User: What chemical problem does this site on the phage tail assembly chaperone from Acinetobacter tandoii pose for a nanobody?

Reply: Its helices and loops mix greasy side chains with charged and polar ones, so a binder has to cover hydrophobic surface without stranding groups that need a partner. All structures and outcomes here are computed, not measured.

User: These are the starting sequences, numbered sequentially along each chain rather than by an antibody scheme.

Target: MNTANAIALPNLASLFLAAADNREIETHEIEGLGKVGIKKLSIAARDEWVASEKHSTICLLQNAVCDPDTGSLVLKEIELERLKELPTTIVDSLIEKIFKHNGMKTVKDLREEQQSEELKNSKADQS

Nanobody: QVKLQESGGGLVQPGGSLRLSCASSVPVRVWNTMGWYRQAPGKQRELVAGIASDGSINYADSVKGRFTISRDDAKNTVFLQMNSLTTEDTAVYYCNALREILGVLFDYWGQGTQVTVSS

Predicted structure:
């Protein structure tokens, strides 16, 4: 067995590096904006969001919303005071897509899933 | 990078005192709740003391009156003053911090610091 091949071939580690370098982008048509990219968050971006004291919503958007073709985080190029003027309906739509793309669930989502499972189990018992 | 680092553990005789510190790499103001948990060998991790962003404080019955939790925003640190220690207080003590942001809950833990109460 070639030692260089053994070192160079931990496929699992290479898959982690590829995932970090090529974070998945979903393209969405957003009412009022047109075509927008939603990029998977890195751990660093999530940590920045969790640590943010002010403008946490804008922090999230700036690290997730991208050009769908290039992956460029385009909202980082816009001044904070202008981003504060974005319509809430557009912002809420973008947040929903960011959460879905990243598998993020709110406390409300988790509560609703638990209630739905309890209802299914109750109906199964009755049938 | 979000990090919690405990310090102040060690070996102490029954009746003694220790003060634990938990340094937060981010301003402690961002946390909805910070607190201390402990886990003795063979037991489940249990809440010891918690402090909420509004200043409300909560203690486990077993430590009430002996332990005091406090927060120093300028130092980004939460403290646990432990007095009148007994062998039942022997455990690994963990710092915990919770943040809810846009409805998503984030839960962070330190690596733990050993407290041993032995004669």

The first round makes two swaps in the nanobody, W31F and I57T. What happens?

Reply: W31, in CDR1, rests on target V50, while I57, in CDR2, has no lasting contact. Predicted binding is weaker, so the starting design remains the running best. Neither new residue holds on to the target, and binder V2 loses target D47. The smaller ring may fall short of V50, though the swaps are not tested apart.

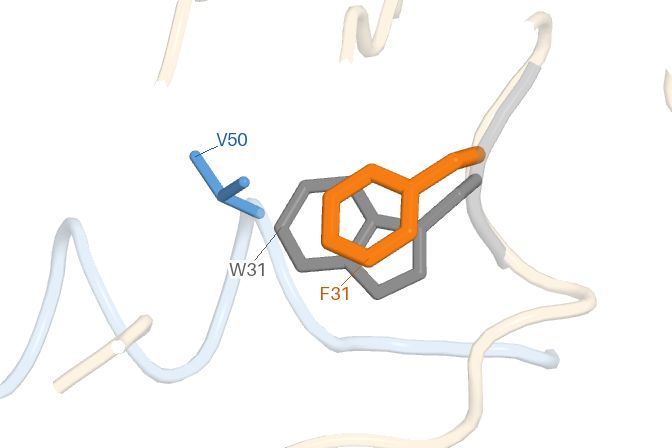
W31F is shown near target V50, with the old side chain gray, the new one orange and the target's residues blue. Dashes in these pictures mark polar contacts in a single prediction; the description keeps to bonds found in a majority of the models.

User: What about P27F with G103L?

Reply: P27, in CDR1, touches target E53, and G103, in CDR3, makes a backbone-to-backbone hydrogen bond with target V107. The modelled interaction gets much weaker, and both swaps are dropped. F27 still touches E53, and L103 keeps the bond while adding contact with target T106 and V107. Those contacts don't explain the loss, though the loop may need glycine's flexibility.

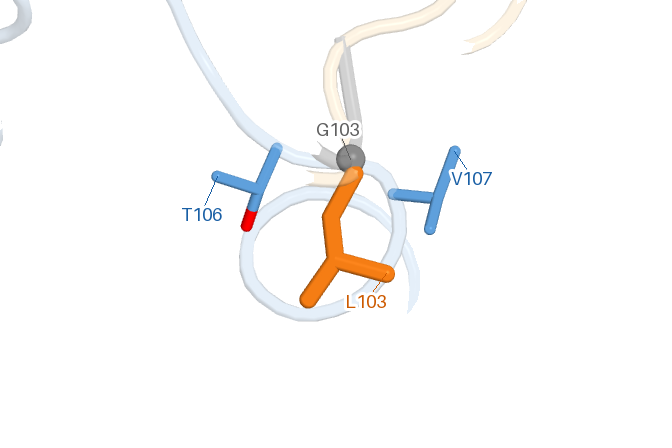
G103L is shown with target T106 and V107.

User: And V26I with P27R?

Reply: In CDR1, V26 lies against target A51 and P27 against target E53. The pair is expected to enhance affinity and becomes the running best. I26 reaches target V50 as well as A51, and R27 forms a salt bridge with E53. Extra hydrophobic cover and a matched charge could both contribute.

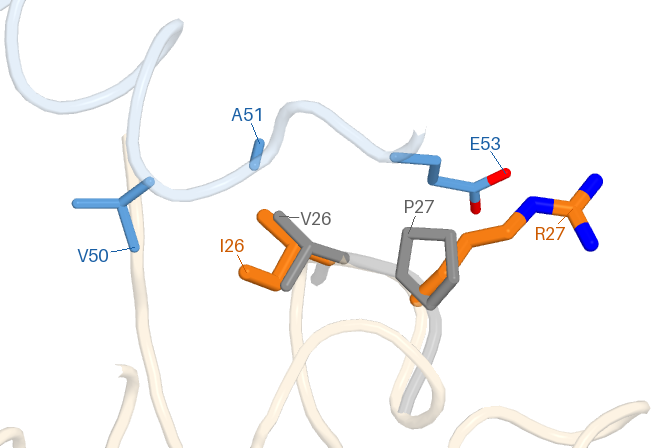
V26I and P27R are shown with target V50, A51 and E53.

User: How do V30F and I101W fare on that background?

Reply: V30, in CDR1, touches target E53, and I101, in CDR3, sits on target W49 and V50. The predicted effect is strongly negative, so neither is kept. Neither ring can be placed reliably, which leaves their contacts unknown. One or both may be too bulky.

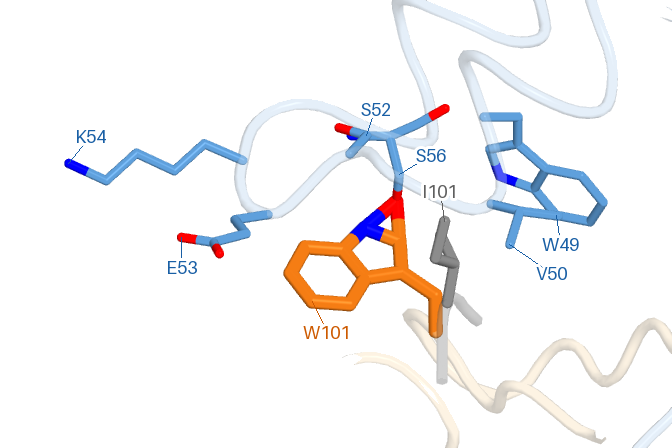
I101W is shown with target W49, V50, S52, E53, K54 and S56.

User: What do L102H and Y108F do?

Reply: Both are in CDR3, where L102 nestles among target W49, I95 and F99, and Y108 touches target V50. Predicted binding is weaker, and the running best stands. H102 keeps W49 and F99, reaches target S56 and hydrogen-bonds to target T57, but gives up I95. F108 stays on V50, while binder I26 loses it. The lost hydrophobic contacts may outweigh the new bond, but neither swap can be singled out.

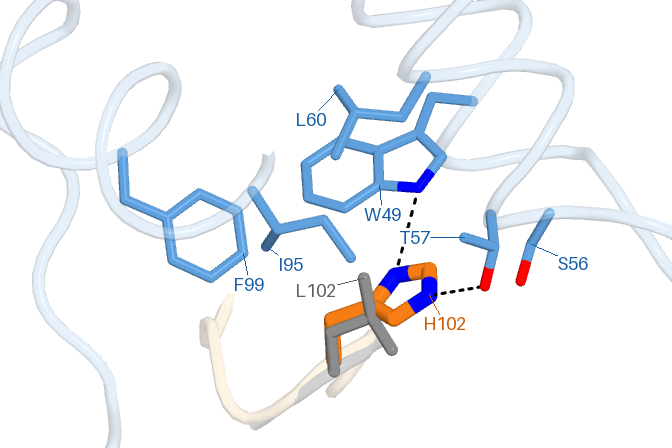
L102H is shown with target W49, S56, T57, L60, I95 and F99.

User: Suppose I101L comes with F106L.

Reply: I101 contacts target W49 and V50, and F106, also in CDR3, spans those two and target R46. Predicted binding is about the same, so the pair is not adopted. L101 touches only W49, and L106 keeps W49 and V50 but misses R46. Binder L105 picks up target V107, and binder V2 gains a backbone hydrogen bond to target D47, so gains and losses may cancel.

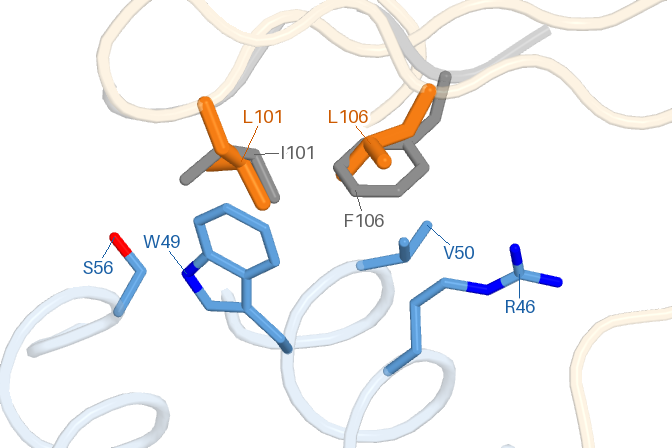
F106L and I101L are shown with target R46, W49, V50 and S56.

User: And I101L alone?

Reply: Again it replaces an isoleucine lying on target W49 and V50. The modelled interaction gets stronger, making this the running best. L101 keeps both contacts, and binder L105 gains target V107. Leucine branches farther from the backbone, which may let the loop settle better. The comparison also suggests that F106L offsets this benefit in the previous round.

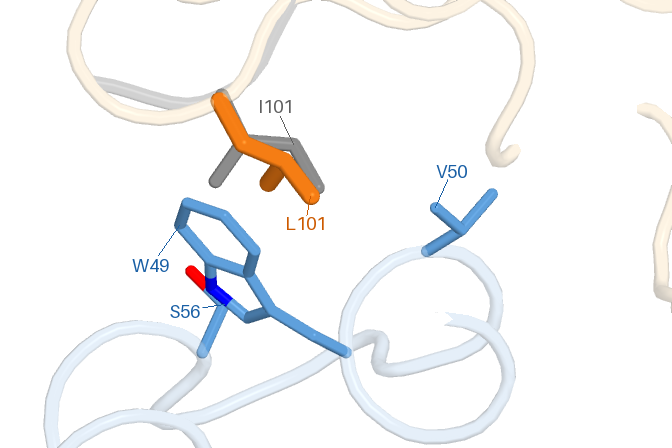
I101L is shown with target W49, V50 and S56.

User: What does L102E do?

Reply: L102 sits among target W49, I95 and F99. Predicted affinity is essentially unchanged, and leucine stays in the running best. E102 keeps all three contacts and hydrogen-bonds to target T57, while binder L105 loses target V107. Glutamate's carbon stem can plausibly stand in for leucine, with the bond offsetting the cost of partly burying a charge.

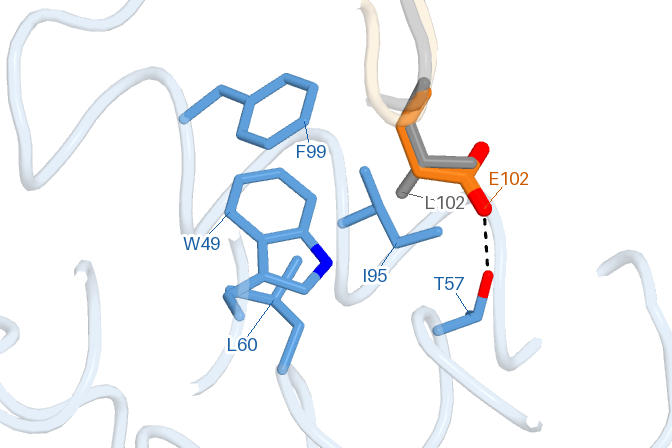
L102E is shown with target W49, T57, L60, I95 and F99.

User: What about R99H?

Reply: Binder R99, in CDR3, leans on target V50 and hydrogen-bonds to the backbone of target V50 and S52. The swap is expected to reduce affinity sharply and is discarded. H99 still touches V50 but makes neither bond, and binder I26 loses V50. Histidine probably lacks the reach and the multiple donors that let arginine engage backbone carbonyls.

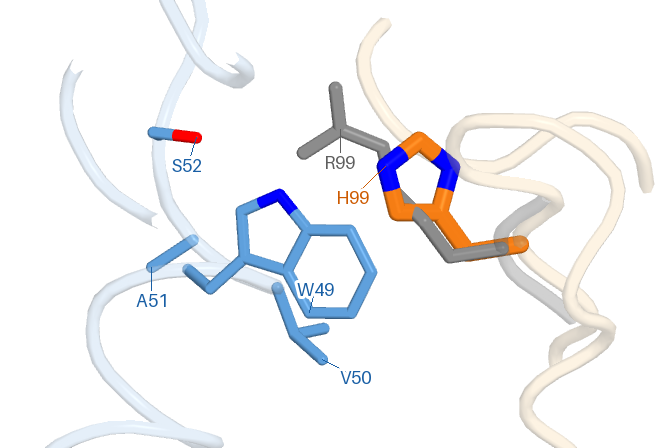
R99H is shown with target W49, V50, A51 and S52.

User: How does L101Y turn out?

Reply: L101 rests on target W49 and V50. Predicted binding is far weaker, so leucine stays. The model finds no trustworthy placement for the tyrosine. Together with the earlier tryptophan, this suggests too little room for an aromatic ring.

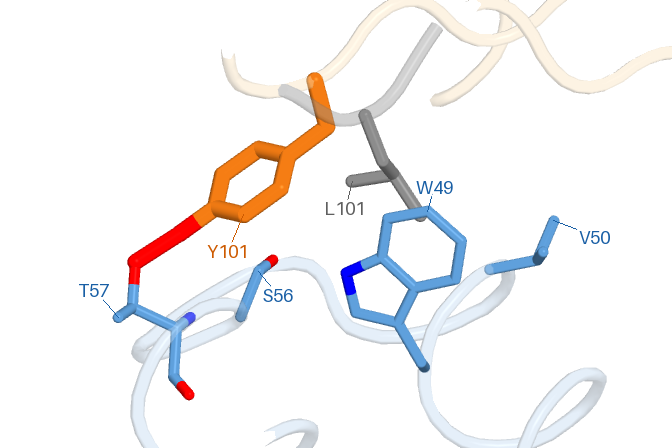
L101Y is shown with target W49, V50, S56 and T57.

User: And W31F with L101I?

Reply: W31 touches target V50, and L101 touches target W49 and V50. The predicted effect is negative, and neither swap is carried forward. F31 again has no stable contact, I101 trades V50 for target S56, and binder V2 and I26 also lose V50. Undoing the favorable leucine swap could account for this, so the cost of W31F itself remains uncertain.

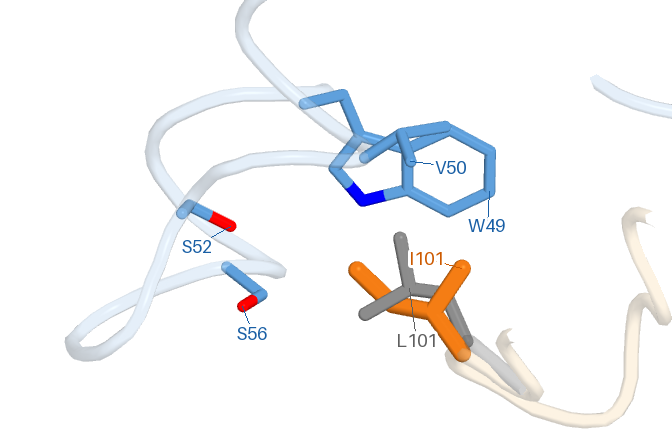
L101I is shown with target W49, V50, S52 and S56.

User: What happens with G103L and L105M?

Reply: G103 has its backbone bond to target V107, which L105, also in CDR3, touches too. The modelled interaction gets weaker, leaving the running best unchanged. L103 keeps the bond and meets target T106, and M105 stays on V107, so the contacts offer no explanation. Both rounds with G103L lose ground, which hints at a preference for glycine, but each includes another swap.

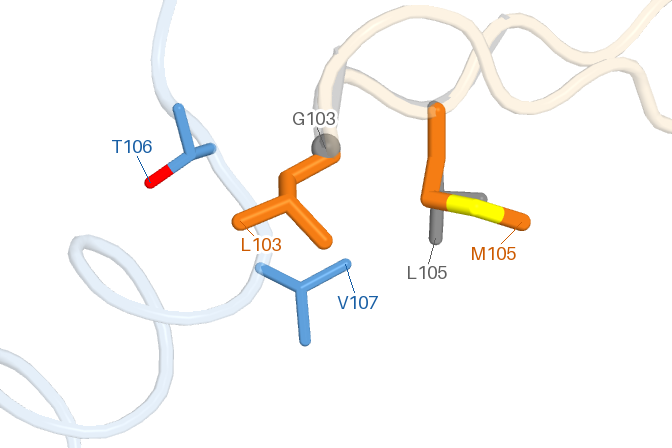
G103L and L105M are shown with target T106 and V107.

User: What about L102Y with L105P?

Reply: L102 contacts target W49, I95 and F99, and L105 contacts target V107. A large drop in predicted binding rules the pair out. Y102 keeps I95 and F99 and hydrogen-bonds to target T57 but loses W49, while P105 remains on V107. The ring may fit poorly, or proline may distort the loop.

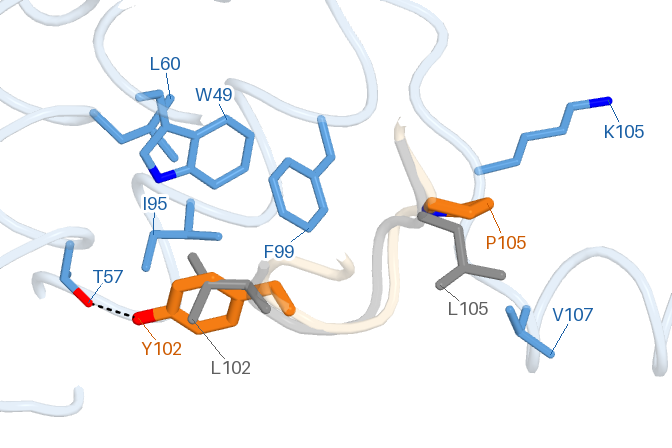
L102Y and L105P are shown with target W49, T57, L60, I95, F99, K105 and V107.

User: And L101M with Y108K?

Reply: L101 covers target W49 and V50, and Y108 touches V50. These swaps are expected to reduce affinity and are set aside. M101 keeps both contacts, but K108 makes no persistent one, and binder V2 and R99 no longer lie against V50. Uncovering that valine is a plausible cause, although methionine may share the blame.

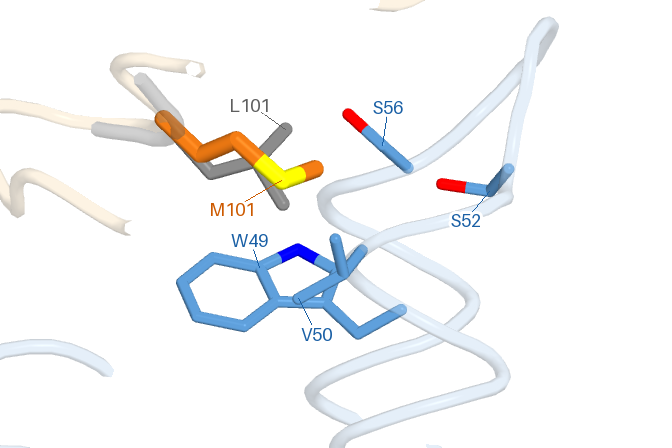
L101M is shown with target W49, V50, S52 and S56.

User: What if L102E is combined with V104Y?

Reply: L102 sits among target W49, I95 and F99, and V104, in CDR3, touches target F99 and T106. Predicted binding is stronger, and both swaps enter the running best. E102 contacts W49 and I95 and hydrogen-bonds to target T57, while Y104 lies against target W49, F99 and M104. Since L102E alone is neutral, tyrosine probably supplies the gain, at least alongside glutamate, by covering more of this hydrophobic patch.

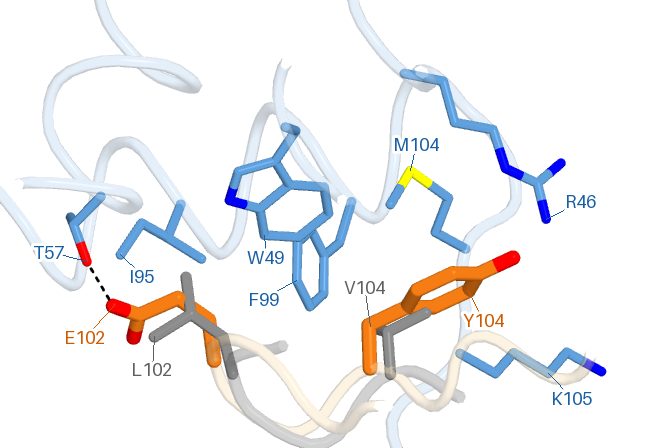
L102E and V104Y are shown with target R46, W49, T57, I95, F99, M104 and K105.

User: What does F106S do?

Reply: F106 now lies across target W49 and V50. The predicted effect is strongly negative, so phenylalanine stays. S106 only grazes V50. Small, polar serine probably leaves exposed a surface that phenylalanine covers and that leucine could still reach.

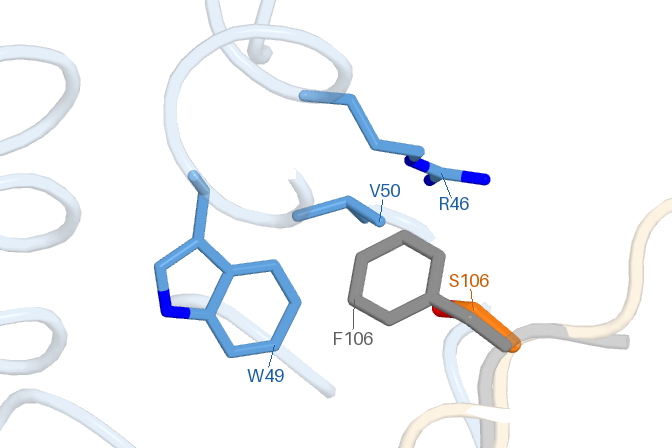
F106S is shown with target R46, W49 and V50.

User: Which design is best overall?

Reply: The one carrying V26I, P27R, I101L, L102E and V104Y. Its predicted binding is far stronger than the starting design's, and its interface is modelled with confidence.

Final nanobody: QVKLQESGGGLVQPGGSLRLSCASSIRVRVWNTMGWYRQAPGKQRELVAGIASDGSINYADSVKGRFTISRDDAKNTVFLQMNSLTTEDTAVYYCNALRELEGYLFDYWGQGTQVTVSS

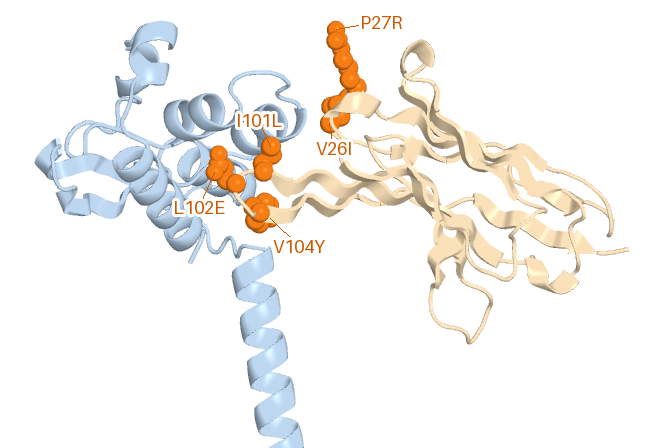
The final complex is shown with the target pale blue, the binder pale orange and the side chains that differ from the start as orange spheres.

User: So what does this target want from a binder?

Reply: The predictions favor hydrophobic cover over target W49 and V50, framed by well-placed polar contacts. On the binder, that means leucine at 101, phenylalanine at 106 and tyrosine at 104, which extends the cover to target F99 and M104. Binder R99 supplies hydrogen bonds to the target backbone, and position 102 accepts leucine or a glutamate that reaches target T57. With less certainty, since these change only in pairs, the predictions favor binder I26 on target A51, R27 opposite target E53, W31 on target V50, and G103 at the backbone bond to target V107.

They disfavor aromatic rings at binder 101, histidine at 99 and serine at 106. Paired swaps also cast doubt on rings at binder 102, proline at 105 and lysine at 108. Added contacts alone do not ensure stronger predicted binding, and side chains appear to do best when they fit the space and preserve the loop's shape.